The target is a bacterial SCP orthologue domain-containing protein from Actinomycetes, possibly just one domain of it: MARALDETRARAALAEFARAGTLARADLFLAARYALAELERLHPGRSVEVRLPPAGAVQVIAGPTHTRGTPPNVVECRPQVWLQLALGLRSWQDACASGDVQWSGTRADLSAYVPYLDKE

The starting design is a 71-residue minibinder: EDEFEKLFDEEEVEDAKEFAKYYIERYGLKKKHYYKLLKFFLEELEKEEEEDSKNSREFFRSLRNLIRKLQ

Modelled complex:
């Protein structure tokens, strides 16, 4: 059974993460799921999958849906890394260079889509 | 298995369970492998709690290796 997304708690967690750089793990995963839901709201579509194990995953961004015989467009990173990107605390380029973001597929460069969350 | 799960916050366990199910479906894995994925996620959370951190590259390498074995 999917748990409801508590937006008020999630926004509070994001504000704390922006100030402290860390969160209690349940709040971290909640904030990460909220960040994915906001990405989908801003850029609806099914052309890119973003996975933040074990917190959640989403499909986003308009464009061709993955078809059989082509590599899927996938972005993978840990929940804390995605929050850093979404809040603008870390650049896409630095996260990819460090190996904290791993992506594959011709459309999985999301540098133009981060940041997108308010630090408050 | 249930005793191992009690070492974690209930919300963390639920998140790990949901993501293990996600990977079973995403990769077309047999349902019996659900517990192997769940165990992997919980063990990684335990390592992170103990500050024996490993970088994201190592985490995803281990996850990909597990998925490959289960396919």
């Amino acid at each position: 059974m999917a748990r409801a997304l508590d937006e008020t708690r999630a926004r509070a967690a994001l504000a704390e993460f922006a100030r402290a750089g860390t969160l209690a793990r349940a709040d971290l995963f909640l904030a990460a799921r909220y960040a994915l839901a906001e990405l989908e709201r801003l850029h609806p579509g099914r052309s890119v999958e973003v996975r933040l194990p074990p917190a959640g995953a989403v499909q986003v961004i308009a464009g061709p849906t993955h078809t059989r015989g082509t590599p899927p467009n996938v972005v993978e990173c840990r929940p804390q890394v995605w929050l850093q990107l979404a809040l603008g605390l870390r650049s896409w380029q630095d996260a990819c260079a460090s190996g904290d973001v791993q992506w594959s597929g011709t459309r999985a460069d999301l540098s133009a889509y981060v940041p997108y969350l308010d630090k408050e | 298995e249930d005793e191992f799960e009690k070492l974690f916050d209930e919300e963390e366990v639920e998140d790990a369970k949901e993501f293990a199910k996600y990977y079973i479906e995403r990769y077309g894995l047999k349902k019996k492998h659900y517990y192997k994925l769940l165990k992997f996620f919980l063990e990684e959370l335990e390592k992170e709690e103990e500050e024996d951190s490993k970088n994201s590259r190592e985490f995803f390498r281990s996850l990909r290796n597990l998925i490959r074995k289960l396919q």

The binder's second, third and fourth helices meet a site where the target's nonpolar F29 and P53 to A57 stretch lie among arginines (R3, R25, R33, R51, R78) and other polar residues (E49, E76, D100, Q102). All structures and binding changes here come from computation, not experiment. Each mutant is made from the running best, initially the starting design, and compared with it.

## F to W at position 59

Binder F59, in helix 4, rests against target P53 and R78. Does predicted binding go up, go down or stay flat with W here?

Down, by a lot. W59 keeps P53 but loses R78, as does the neighbouring binder F60. The larger ring probably fits poorly between these target residues.

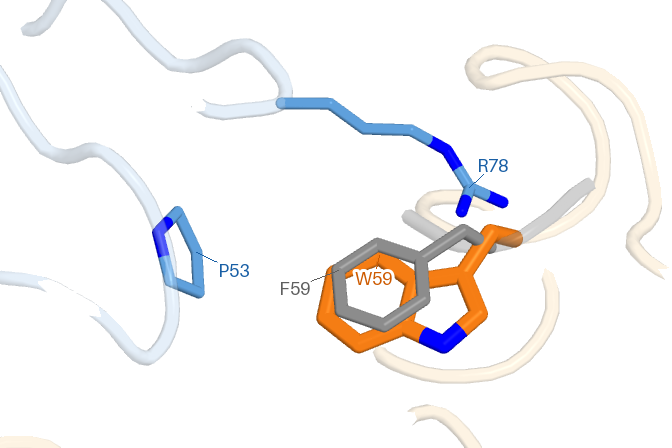
F to W at position 59, with the old side chain gray, the new one orange, and target P53 and R78 blue. In every panel, a dashed line is a polar contact in that particular model; a bond that most other predictions lack is treated as absent in the text.

## F to I at position 59

True or false: putting I in place of the same ring, against target P53 and R78, would boost predicted affinity?

False; predicted affinity goes down. I59 loses P53 and only grazes R78. Being hydrophobic seems insufficient without the reach and flat shape of F.

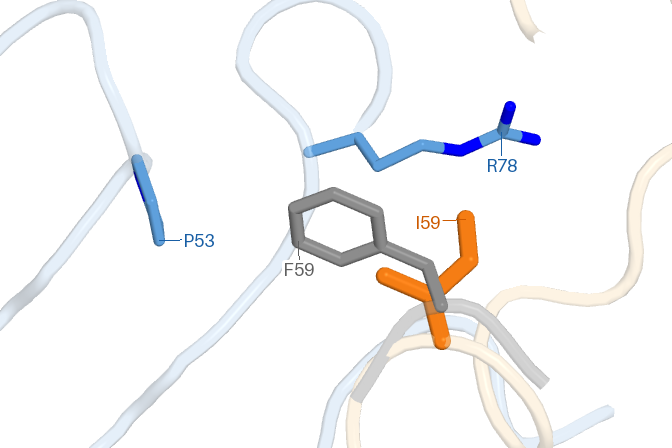
F to I at position 59, beside target P53 and R78.

## E to F at position 12

Binder E12, in helix 2, lies against target R25 and forms a salt bridge with it. Is binding gained or reduced in the model with F here?

Greatly reduced, the model predicts. F12 touches target R25, A26 and F29, but the salt bridge goes, as do the links from binder E11 to target R9 and binder S56 to target D100. The bulky ring may shift how the binder sits.

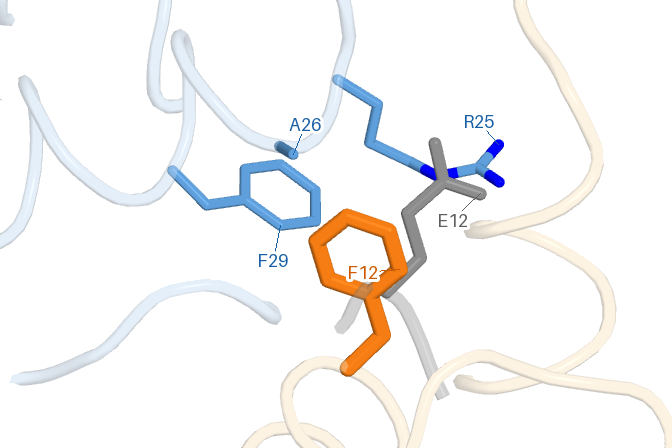
E to F at position 12, with target R25, A26 and F29.

## L to V at position 45

Binder L45, in helix 3, contacts target R25 and F29 and makes a backbone hydrogen bond to R25. Should an edit to V be avoided?

Yes, predicted binding drops sharply. V45 still touches R25 but loses F29 and the hydrogen bond. One carbon shorter, V likely cannot span this patch.

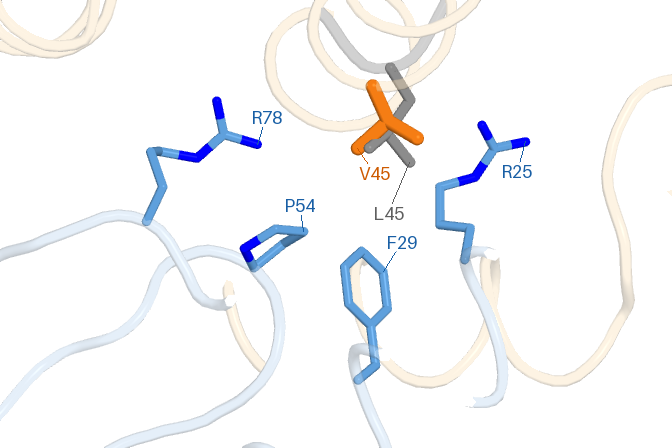
L to V at position 45, among target R25, F29, P54 and R78.

## R to S at position 64

Binder R64, in helix 4, hydrogen-bonds to target Q102. Does S here give better affinity than the running best has?

No, poorer affinity is predicted. S64 makes no lasting contact with the target, presumably because its hydroxyl sits too near the backbone to reach Q102.

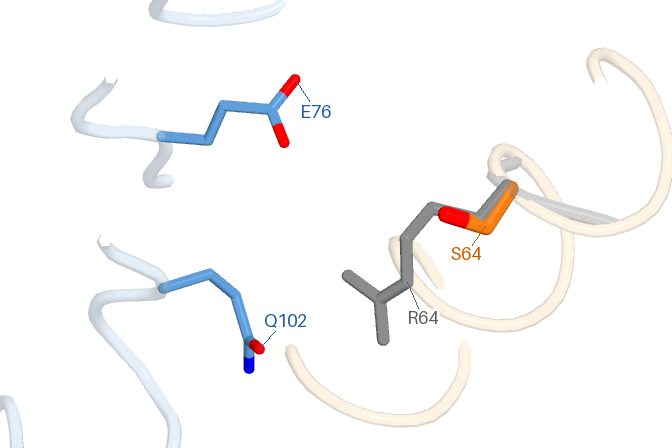
R to S at position 64, with target E76 and Q102.

## F to Y at position 60

Binder F60, in helix 4, nestles among target P53, E76, C77, R78 and Q102. Is the Y mutant a weaker or stronger partner?

Far weaker, by the prediction. The model cannot place this mutant reliably, so there are no contacts to explain the result. One possibility is that the enclosed spot has no room for an added hydroxyl.

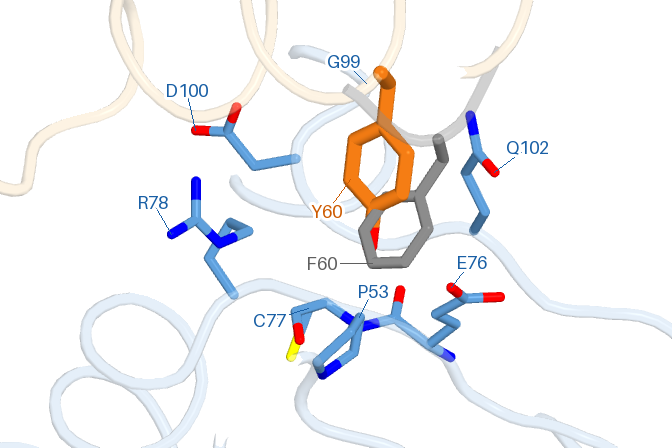
F to Y at position 60, with target residues including P53, E76, C77, R78 and Q102.

## E to W at position 11

Binder E11, in helix 2, has a salt bridge with target R9, a backbone hydrogen bond to R3 and a contact with A26. Up, down or flat: how does W here affect modelled binding?

Down. W11 lies against target R25, A26 and F29 but gives up R3 and R9, and binder F41 loses target P54. The new packing apparently fails to repay those losses.

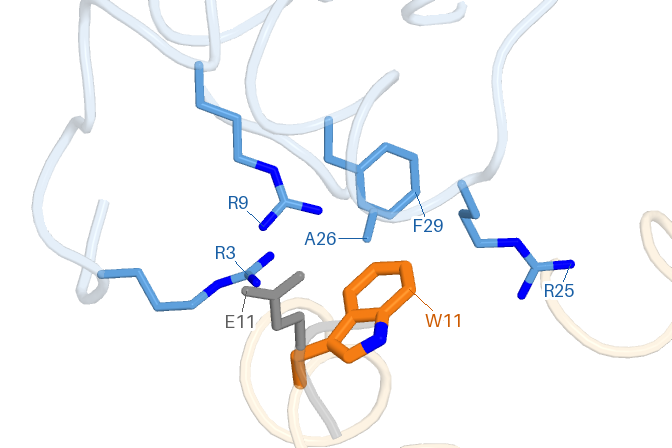
E to W at position 11, with target R3, R9, R25, A26 and F29.

## E to Q at position 12

Binder E12 pairs with target R25, and Q is its uncharged look-alike. True or false: this edit would raise affinity?

False; computed affinity falls. Q12 stays against R25 without the salt bridge, and binder E11 slips off target A26. Q may give up the charge while offering no useful nonpolar contact in return.

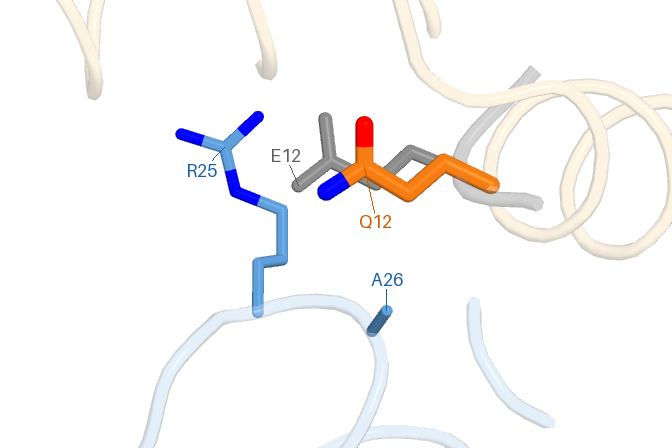
E to Q at position 12, near target R25 and A26.

## E to H at position 48

Binder E48, in helix 3, forms salt bridges with target R25 and R78. Is binding gained or reduced with H?

Reduced, in the prediction. H48 holds no stable contact with the target, and new packing elsewhere does not make up the difference. A mostly neutral ring is probably a poor substitute for an acid between arginines.

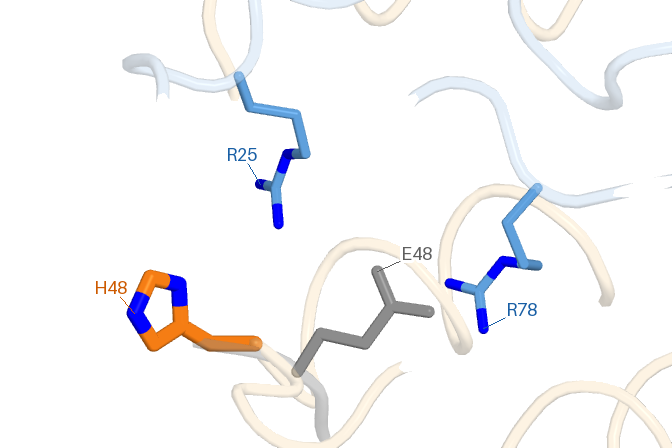
E to H at position 48, with target R25 and R78.

## D to K at position 15

Binder D15, in helix 2, forms salt bridges with target R3 and R33 and touches F29. Is K an edit to avoid here?

Yes, binding is expected to drop. K15 only leans on R33, and binder E11 loses target R9 and A26. A long, positive side chain likely sits badly among these arginines.

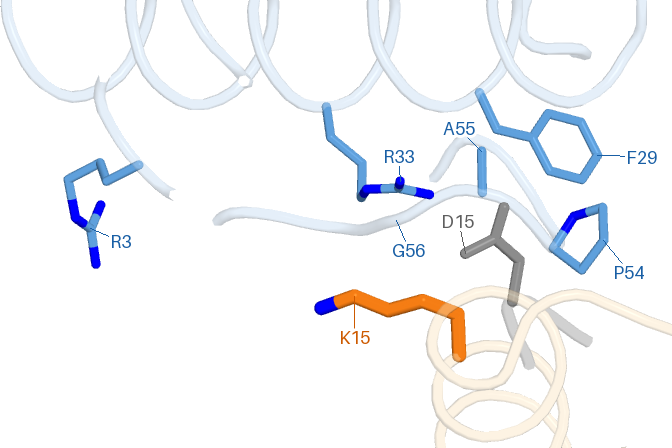
D to K at position 15, with target residues including R3, F29 and R33.

## R to W at position 64

Does trading binder R64, the hydrogen-bond partner of target Q102, for W improve on the affinity of the running best?

No, modelled affinity is poorer. W64 loses Q102 and merely brushes target R51 and E76, while binder S56 loses its hydrogen bond to target D100. Bulk does not seem to replace the long, polar reach of R.

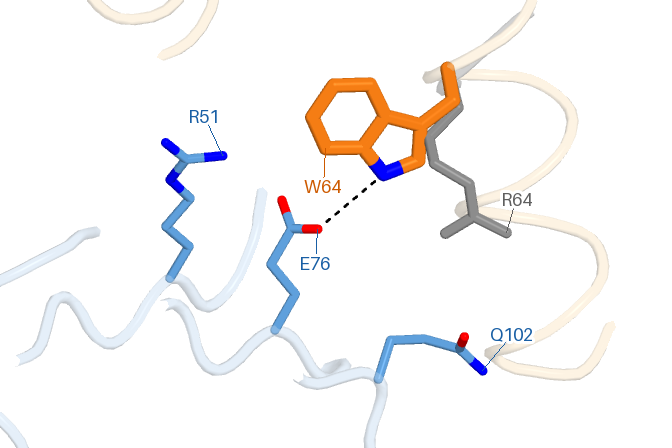
R to W at position 64, with target R51, E76 and Q102.

## E to Q at position 48

Binder E48 bridges target R25 and R78. With Q in its place, is the binder a weaker or stronger partner?

Weaker, it appears from the model. Q48 hardly meets either arginine, and binder Y23 and F60 lose their packing against target R51 and R78, respectively. Since Q keeps the shape of E, and H also falls short, the negative charge is probably what counts.

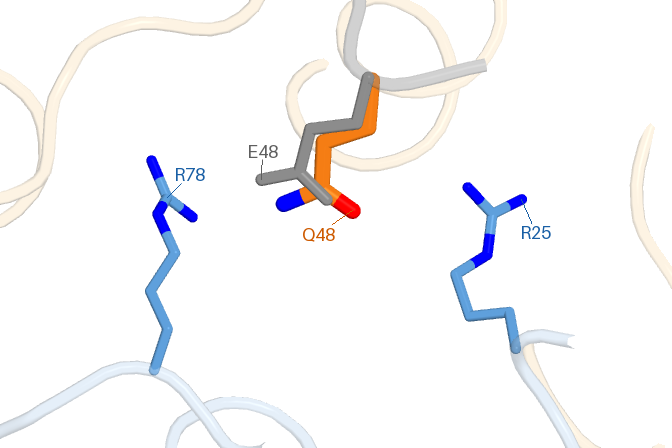
E to Q at position 48, beside target R25 and R78.

## R to T at position 26

Binder R26, in helix 2, forms a salt bridge with target E49 but sits near the like charge of target R51. Does T send predicted binding up or down, or leave it flat?

Down. T26 touches target P71 instead. The edit removes both the attraction and the repulsion, which suggests that the salt bridge is worth more than the repulsion costs.

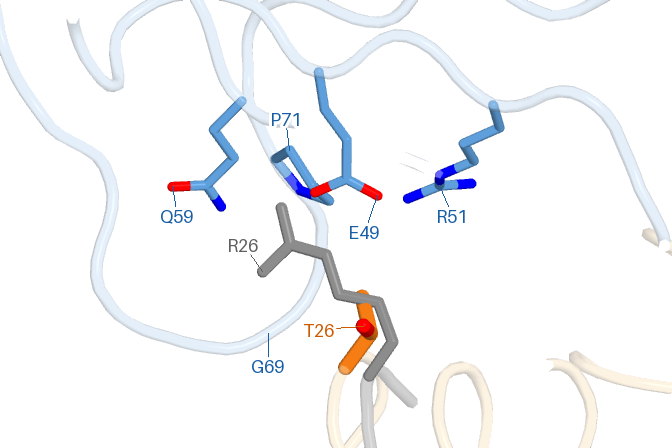
R to T at position 26, with target residues including E49, R51 and P71.

## F to Q at position 59

True or false: exchanging binder F59, which lies against target P53 and R78, for polar Q would boost affinity?

False; predicted affinity falls steeply. Q59 hydrogen-bonds to R78 but leaves P53, while binder F60 loses target R78 and binder R64 loses target Q102. Like W and I, Q fails to pack against both P53 and R78, which may be the advantage of F.

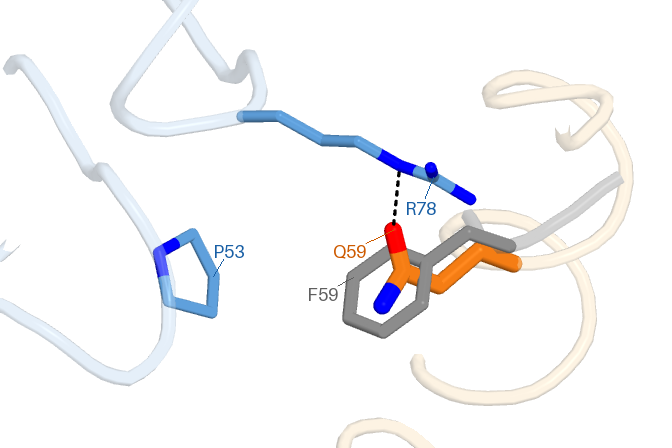
F to Q at position 59, with target P53 and R78.

## R to Q at position 64

Binder R64 hydrogen-bonds to target Q102. Is binding gained or reduced with Q, another hydrogen-bond donor, at this position?

Reduced, as computed. Q64 only skims target E76. S, W and Q all lose the bond to Q102, so the length and polar tip of R seem to matter together.

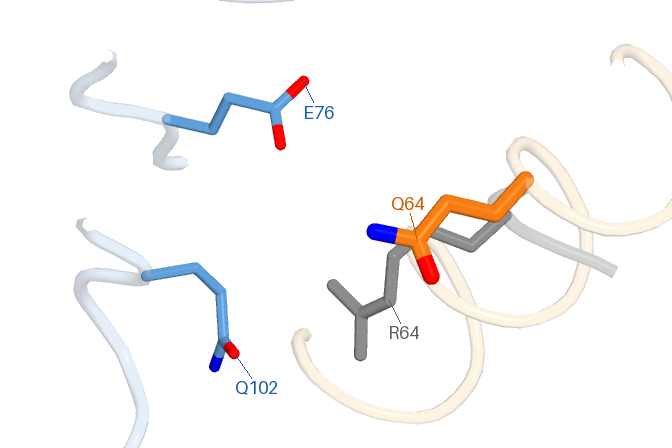
R to Q at position 64, near target E76 and Q102.

## F to M at position 19

Binder F19, in helix 2, covers target P53, P54, G56 and A57. Should an edit to M be avoided?

No, it boosts predicted binding, and this mutant becomes the running best. M19 contacts P53, P54 and G56, and binder Y22 now settles against target R51. Flexible M may follow this stretch of small residues better than a rigid ring, though the contacts change too little to establish why.

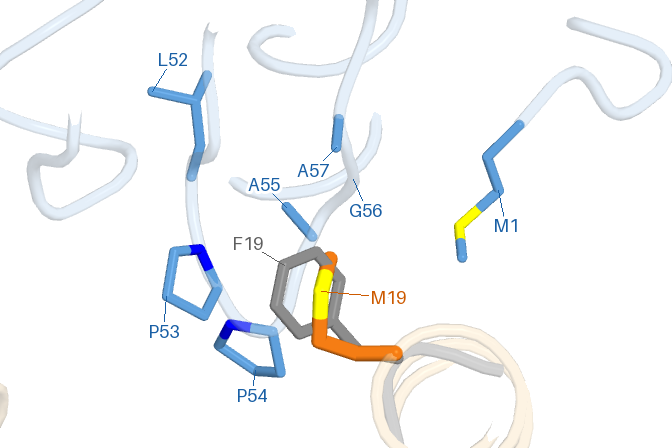
F to M at position 19, with target residues including P53, P54, G56 and A57.

## D to S at position 15

In the running best, now carrying M19, binder D15 still pairs with target R3 and R33 and touches F29. Does S here give better affinity?

Yes, better affinity is predicted, and S15 joins M19 in the running best. S15 hydrogen-bonds to target R3 and the backbone of A55, and fits against F29 and A55. Binder E11 leaves target R9 and takes over the salt bridges with R3 and R33. The likely gain is a close new backbone contact while both arginines keep an acidic partner.

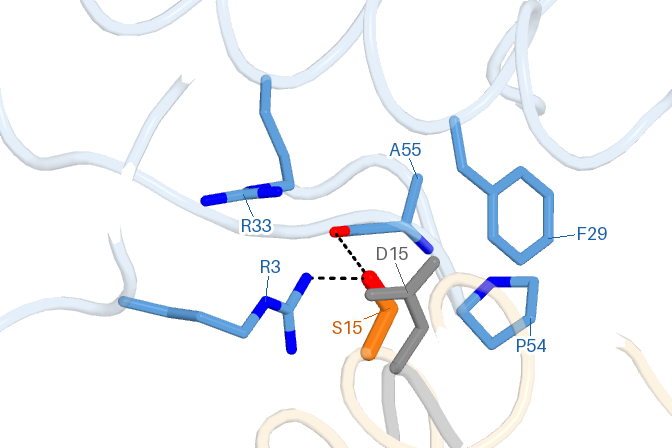
D to S at position 15, among target R3, F29, R33, P54 and A55.

## E to V at position 12

With M19 and S15 in place, binder E12 touches target R25 and F29 and keeps its salt bridge with R25. Is the V mutant a weaker or stronger partner?

Apparently neither: predicted binding is about level, and the running best keeps E12. V12 loses the salt bridge but contacts target R25, A26 and F29. Compact nonpolar packing may offset the lost charge where bulky F and polar Q do not, although those edits are made in the starting design, so the comparison is imperfect.

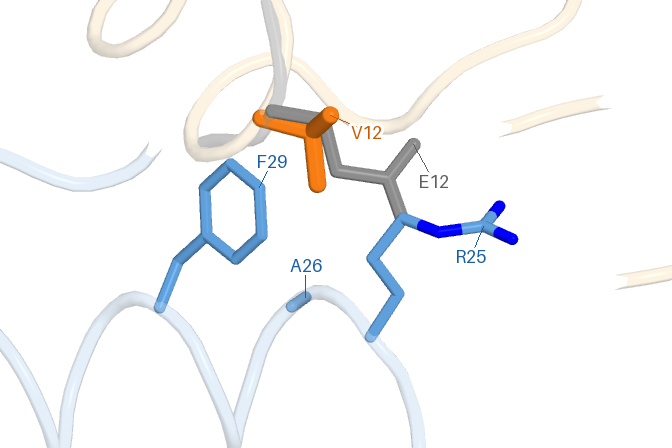
E to V at position 12, with target R25, A26 and F29.

## What does this target want from a binder?

The best design overall carries F to M at position 19 and D to S at position 15, and is predicted to bind far better than the start: EDEFEKLFDEEEVESAKEMAKYYIERYGLKKKHYYKLLKFFLEELEKEEEEDSKNSREFFRSLRNLIRKLQ

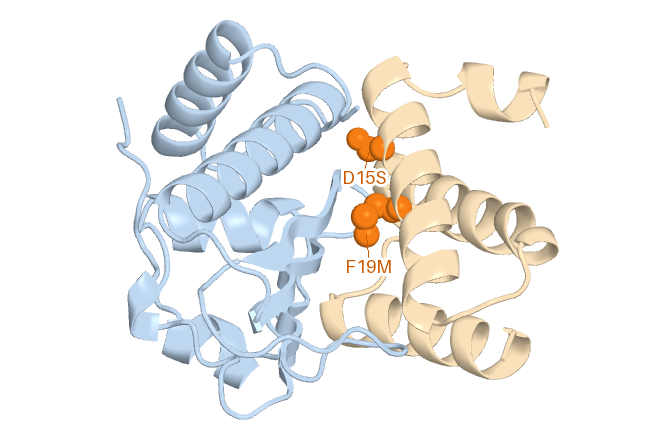
The whole final complex, with the target pale blue, the binder pale orange, and the edited side chains M19 and S15 as orange spheres.

The predictions favor closely fitted nonpolar side chains around target P53 and F29. On the binder, that means M at 19, L at 45, and F at both 59 and 60. Binder F41 also lies on this patch, and Y22, Y23 and Y27 hydrogen-bond to target E49, E76 and R51, respectively, but no mutant tests them.

Around that core, they favor an acid at binder position 48 near target R78, R at 26 for target E49, and R at 64 to reach target Q102. Position 15 does best with small, polar S against the target backbone, with binder E11 serving the nearby arginines. Position 12 accepts E or V in the final setting.

They argue against large aromatics at binder positions 11 and 12, a positive charge at 15, a shorter side chain at 45, and neutral replacements at 26, 48 or 64. Even conservative edits, such as F to W at position 59 or F to Y at position 60, bring large predicted losses, so the core appears to need the proper shape as well as the proper chemistry.